Q: The starting design is a nanobody against a CoA-binding domain-containing protein from Bacteroidota.

The target sequence is: MMKKTLVLGASDNPARYSYLAIKKLVAHQHPVVAVGRKNTKVGDINIYKDHVAEGGIDTVTLYLNPKNQVEYYDYILNLKPKRIIFNPGTENDHLIAKAKENNIETIIGCTLVMLSTGQY

The nanobody sequence is: EVQLVESGGGVVQPGGSLRLSCAASGFTFSDYIMSWVRQAPGKGPEWVSSIFWNGGDTYYADSVKGRFTISRDNSKNTLYLQMNSLRPEDTALYYCAREAFADDEEPEKSSQGTLVTVSS

Predicted complex (target, then binder):
């Protein structure tokens, strides 16, 4: 089942988890929207600096520390995703509470592990 | 607390081989992408190689492709770098690093490293 995914905190550096997440999501045939600190690319996937408006986001996967998530709270909640994945080091009790108030599932886990084990 | 301890460095002639080890403790080693980074005298740090937690996905800087092999043994919490066909330009202090999931966080690396010297 395809799950359109926003990768938030995306990077074009191949040594970073967010870069590998984009590559693996595409390899598993999930549509990808990527937002990061600069306009760039990973393969055919654009990384946007701006808060791009995209419909149909199923999953938001976070590659930002909690401090840098603050500017994205309204953006994430307005996307009305079905779930938010908090990768290690990104756990944020405040955003988890806001997500629960909005009936958004929260997962503390690793997107790359979920993809490789068929749990995505 | 995270501890990373490198060993296996030494003096070797051009064309020689060395195997570096990195003993990890203080975290769940098998959950992390691990990297080797080197710093030559008078230069900034240079990423060398990264390996996924399952050992199957590996990545290399162009300068070392075909000569270096990264590997890991999750049962021993140990990261390895097999360095073959060594050249004088491989002379550097080599560090292992635990990659951070948040793209806005720096990798955790040791303060010591292990010295590799390639000279006639």

How does it sit on the target?

A: Every structure and binding effect here is computed, and none is measured. Numbering runs sequentially along each chain, not by an antibody scheme. The binder's loop from Glu99 to Glu105 lies against target Arg16, Tyr17 and the stretch from Tyr63 to Asn68. Binder Ile33, Phe52 and Trp53 cover a helical patch formed by target Tyr17, Leu20 and Leu112.

Q: Binder Ala102 touches target Leu64, and its backbone hydrogen-bonds to Arg16. What does Ala102→Tyr do?

A: This candidate is predicted to bind worse than the start. It has no reliable pose, so crowding by the ring is only an inference.

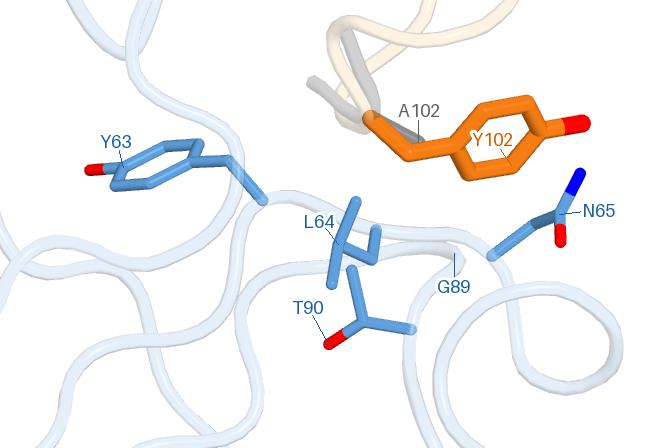
Ala102→Tyr near target Tyr63, Leu64 and Asn65, with the old side chain gray, the new one orange and target residues blue. Each close-up shows one of several predicted models, with close polar atoms joined by dashes; the text goes by what most predictions agree on, which may be fewer bonds.

Q: Binder Asp103 forms a salt bridge with target Arg16, a hydrogen bond with Ser18 and a backbone bond with Tyr63. What about Asp103→Glu?

A: Predicted binding is improved, making this the running best. Glutamate keeps the target Arg16 and Tyr63 links and trades Ser18 for Ser11, while binder Asp104 gains packing against target Asn68. The extra carbon may let the same charge settle more comfortably.

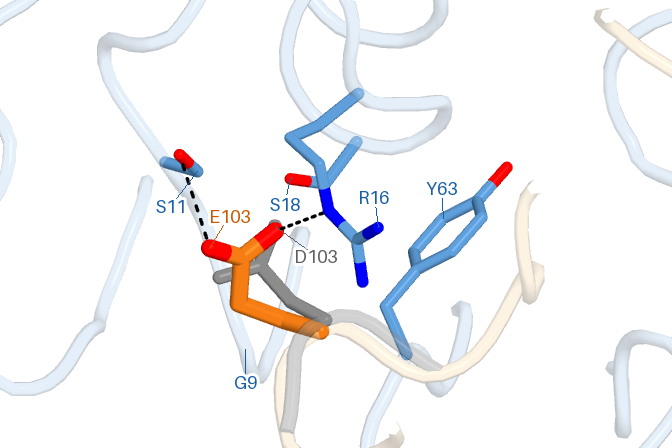
Asp103→Glu with target Ser11, Arg16, Ser18 and Tyr63.

Q: With Glu103 kept, how does Ala102→Phe fare, replacing the methyl group beside target Leu64?

A: It is computed to be strongly unfavorable. No dependable placement emerges; a rigid ring probably needs more room than this spot offers.

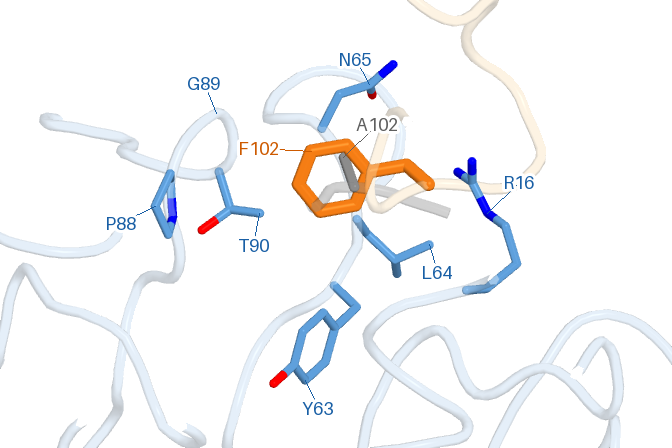
Ala102→Phe laid onto the earlier design's pose, near target Tyr63, Leu64, Asn65 and Pro88.

Q: Binder Asp104 lies against target Leu64 and hydrogen-bonds to Asn68 and the Asn65 backbone. What happens with Asp104→Gln?

A: Predicted binding is reduced. Glutamine retains the backbone bond and still touches target Leu64 and Asn68, but loses the Asn68 hydrogen bond. A longer, neutral amide seems a poorer match for these polar groups.

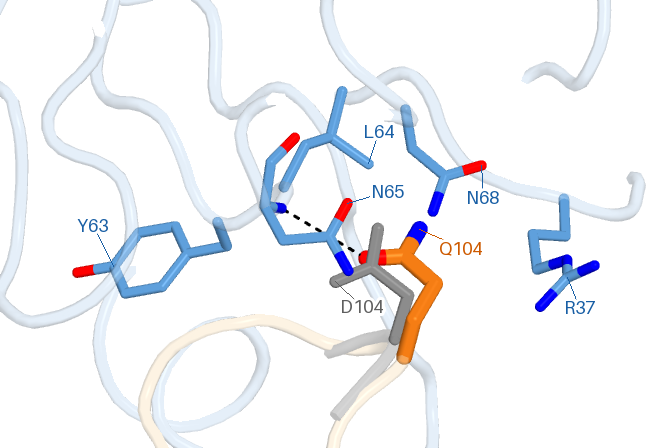
Asp104→Gln with target Arg37, Leu64, Asn65 and Asn68.

Q: Binder Phe101 nestles among target Tyr17, Asn87, Pro88 and Cys110. What does Phe101→Lys give?

A: The candidate is predicted to bind far worse, and its position on the target is uncertain. A flexible, charged chain is probably costly in this largely nonpolar pocket.

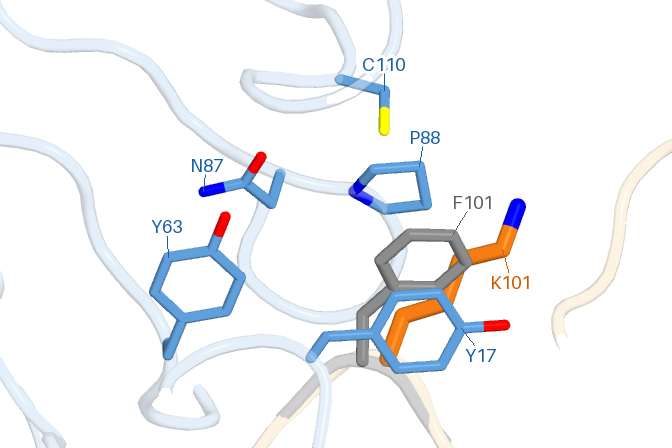
Phe101→Lys among target Tyr17, Asn87, Pro88 and Cys110.

Q: In the running best, binder Phe52 rests on target Leu20. And Phe52→Leu?

A: That swap is computed to be favorable and joins Glu103 in the running best. Leucine still meets target Leu20. Binder Tyr59 gains contact with target Ala15 and binder Asp104 forms a salt bridge with target Arg37, though binder Glu99 loses its packing against target Tyr17. A smaller hydrophobic group may let the surrounding interface seat better.

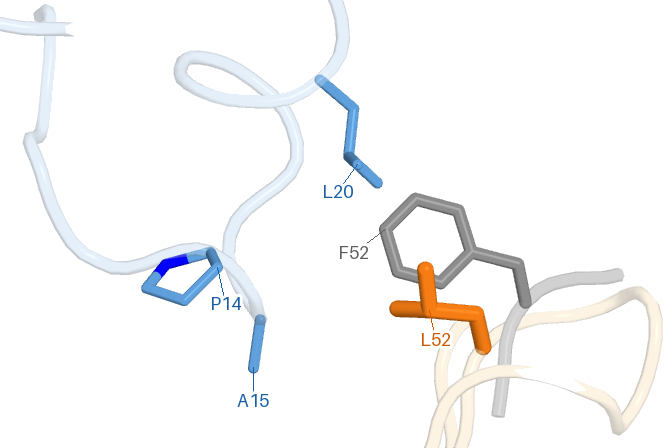
Phe52→Leu beside target Pro14, Ala15 and Leu20.

Q: Binder Glu103 pairs with target Arg16 and hydrogen-bonds to Ser11. What follows from Glu103→Arg?

A: It is predicted to bind worse. The backbone bonds survive, but the salt bridge and the bond to target Ser11 go, and arginine lies against target Gly9 and Arg37. Repulsion from Arg37 likely adds to the cost.

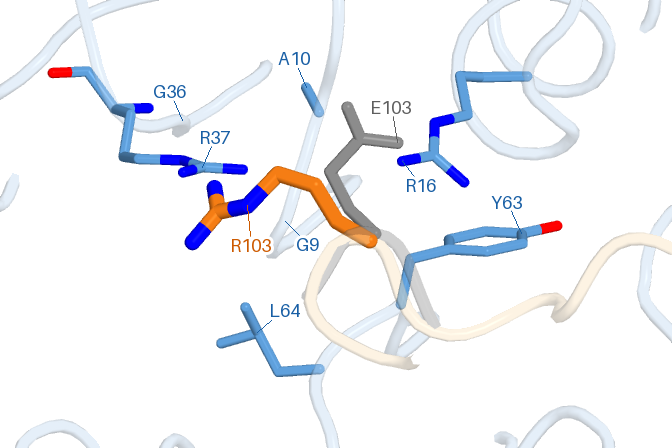
Glu103→Arg with target Gly9, Arg16, Arg37 and Tyr63.

Q: Binder Glu99 also has a salt bridge to target Arg16, plus a backbone hydrogen bond to Tyr17. How about Glu99→Tyr?

A: This is computed to be unfavorable. Tyrosine leans on target Ala15 and Arg16 without either polar link, and binder Leu52 and Trp53 leave target Leu20. The new packing apparently cannot repay those losses.

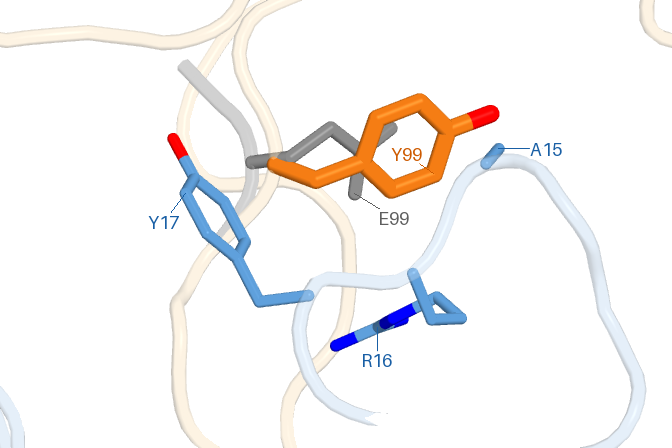
Glu99→Tyr beside target Ala15, Arg16 and Tyr17.

Q: Back at the binder ring between target Tyr17 and Pro88, what does Phe101→Arg do?

A: Predicted binding is greatly reduced, with no trustworthy pose to inspect. Arginine's tip is flat, but as with lysine, burying a charge is the likely problem.

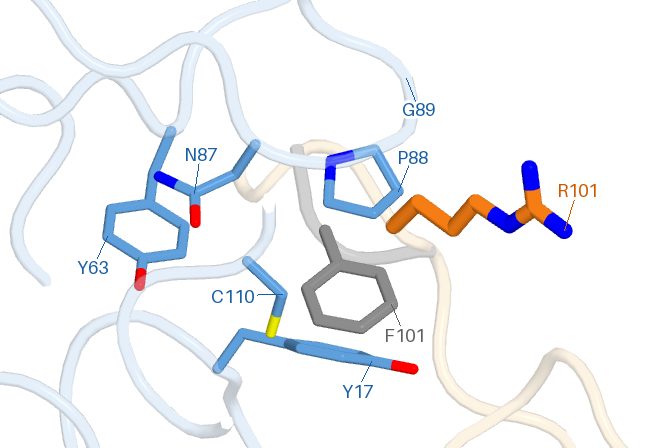
Phe101→Arg among target Tyr17, Tyr63, Pro88 and Cys110.

Q: And Phe101→His, in that same pocket?

A: The candidate is predicted to bind worse. Histidine holds on to target Tyr17 and Pro88 but not Asn87 or Cys110, and binder Asp104 loses its salt bridge. The smaller, more polar ring seems to fill the pocket only partly.

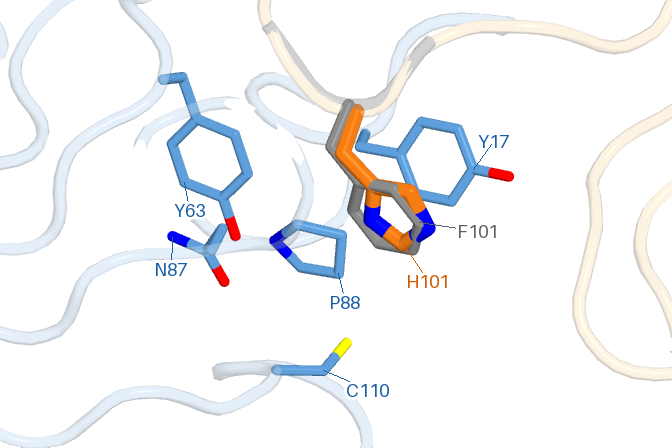
Phe101→His with target Tyr17, Asn87, Pro88 and Cys110.

Q: What if the swap there is Phe101→Ile?

A: Predicted binding is reduced. Isoleucine touches target Tyr17, Tyr63 and Pro88, but also misses Asn87 and Cys110. Binder Glu103 gains contacts while its neighbors Ala102 and Asp104 lose some. This suggests that size and flatness matter along with hydrophobicity.

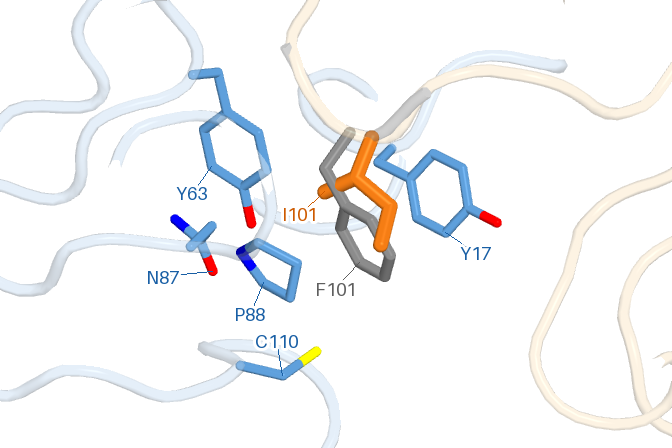
Phe101→Ile with target Tyr17, Tyr63, Pro88 and Cys110.

Q: Binder Ile33 lies against target Tyr17 and makes a backbone hydrogen bond to it. How does Ile33→Glu fare?

A: It is computed to be strongly unfavorable. Both interactions persist, so the local contacts do not explain the drop. Binder Leu52 and Trp53 do lose target Leu20, so a charge may unsettle this hydrophobic patch.

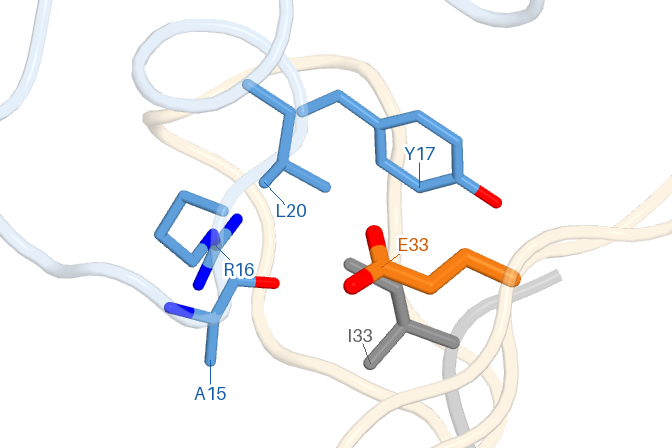
Ile33→Glu near target Ala15, Arg16, Tyr17 and Leu20.

Q: Binder Asp104 now pairs with target Arg37 as well as bonding to Asn65 and Asn68. What about Asp104→Thr?

A: That candidate is predicted to bind worse. Threonine gives up those links and only grazes target Arg16, and binder Glu105 loses its hydrogen bond to target Asn65. As with glutamine, removing the short acid probably loosens this polar network.

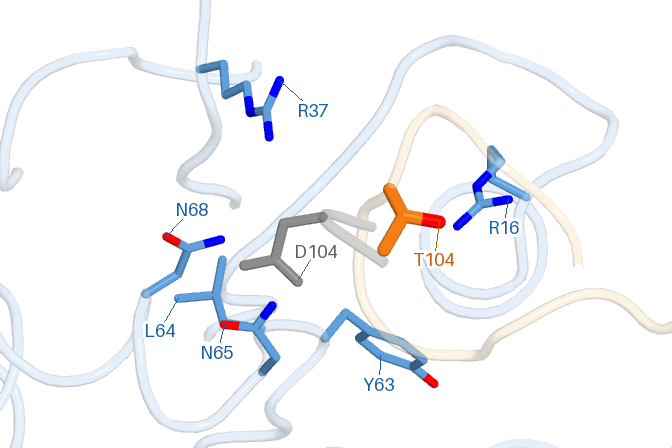
Asp104→Thr with target Arg16, Arg37, Asn65 and Asn68.

Q: Binder Ala102 still sits against target Leu64. What is the result of Ala102→Trp?

A: Predicted binding is sharply reduced, and the binder cannot be placed with confidence. Together with tyrosine and phenylalanine, this points to a space too tight for aromatic rings.

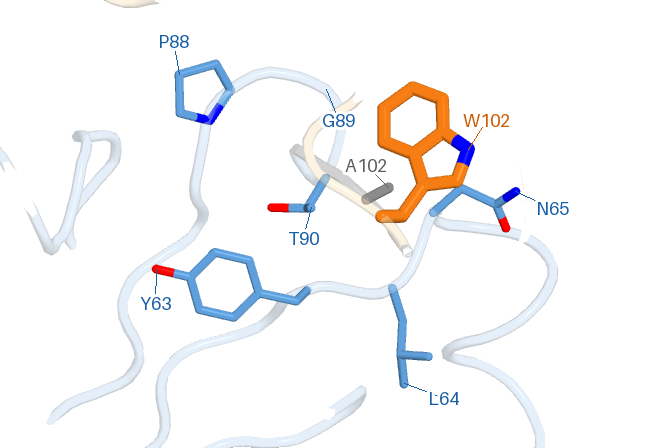
Ala102→Trp near target Tyr63, Leu64, Asn65 and Pro88.

Q: And Ala102→Gly, which removes that methyl group?

A: The swap is computed to be unfavorable. Glycine keeps the backbone bond to target Arg16 but no longer reaches Leu64, and binder Asp104 loses its salt bridge. Alanine may both fill a small gap and steady the loop.

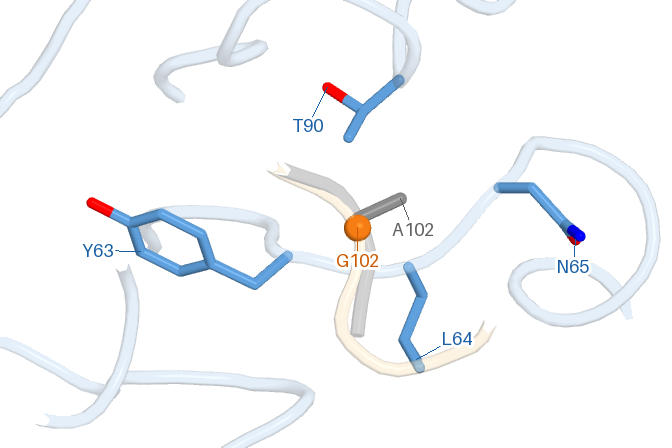
Ala102→Gly near target Tyr63, Leu64, Asn65 and Thr90.

Q: Binder Trp53 spans target Tyr17, Leu20 and Leu112. What does Trp53→Met do?

A: It is predicted to bind better and becomes the running best. Methionine touches only target Leu20. Binder Ala102 gains contact with target Asn65, while binder Glu103 shifts its hydrogen bond from target Ser11 to Ser18 and loses its backbone bond to Arg16. These contacts do not clearly explain the gain; a slimmer, flexible chain may ease the fit.

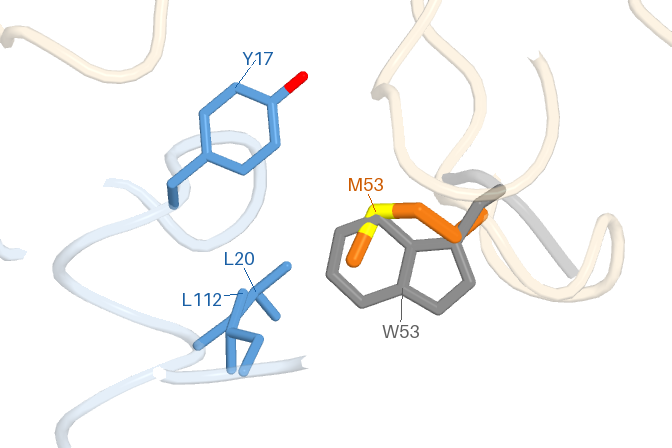
Trp53→Met beside target Tyr17, Leu20 and Leu112.

Q: Binder Phe101 now touches target Tyr63 along with Tyr17, Asn87, Pro88 and Cys110. How about Phe101→Pro?

A: The candidate is predicted to bind far worse. Proline reaches only target Tyr17 and Pro88, and binder Met53 parts from target Leu20. It probably leaves much of the pocket empty and may distort the loop.

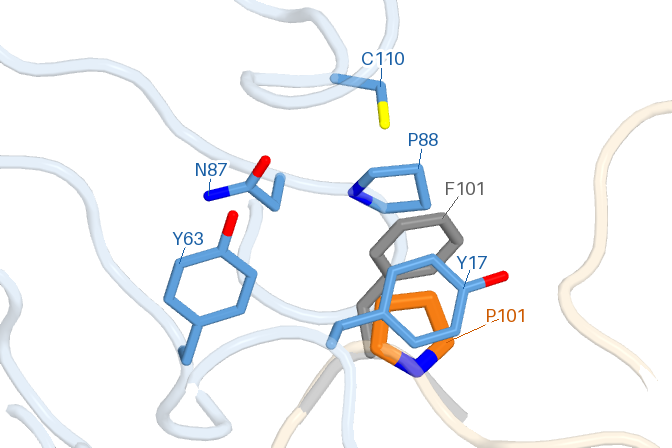
Phe101→Pro among target Tyr17, Tyr63, Asn87, Pro88 and Cys110.

Q: Which design comes out best overall?

A: The one carrying Asp103→Glu, Phe52→Leu and Trp53→Met. It is predicted to bind far better than the start, with a confidently modelled interface.

Its sequence is: EVQLVESGGGVVQPGGSLRLSCAASGFTFSDYIMSWVRQAPGKGPEWVSSILMNGGDTYYADSVKGRFTISRDNSKNTLYLQMNSLRPEDTALYYCAREAFAEDEEPEKSSQGTLVTVSS

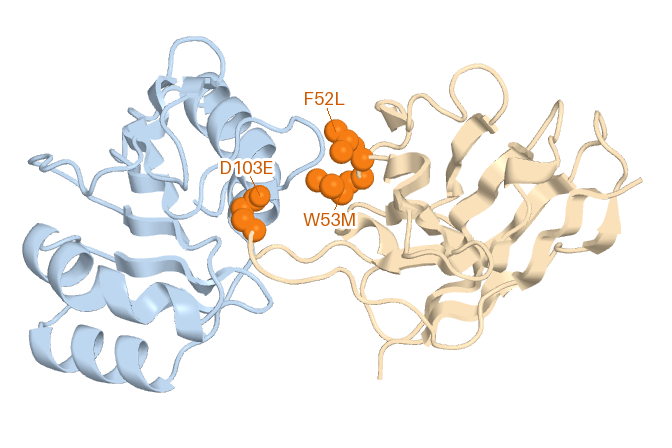
The whole final complex, with the target pale blue, the binder pale orange and the side chains that differ from the start as orange spheres.

Q: So what does this target want from a binder?

A: The predictions favor an acidic loop facing target Arg16, Arg37 and their polar neighbors. Binder Glu99 and Glu103 pair with target Arg16, while binder Asp104 and Glu105 hydrogen-bond around target Asn65. Within that loop, they favor phenylalanine at 101 to fill the pocket by target Tyr17 and Pro88, and alanine at 102 against target Leu64. Near target Tyr17 and Leu20, they favor moderately sized hydrophobic side chains: binder Ile33, Leu52 and Met53.

The largest predicted penalties come from positive charge or proline at binder position 101, phenylalanine or tryptophan at 102, and glutamate at 33. The predictions also argue against histidine or isoleucine at 101, tyrosine or glycine at 102, and giving up the acids at 99, 103 and 104.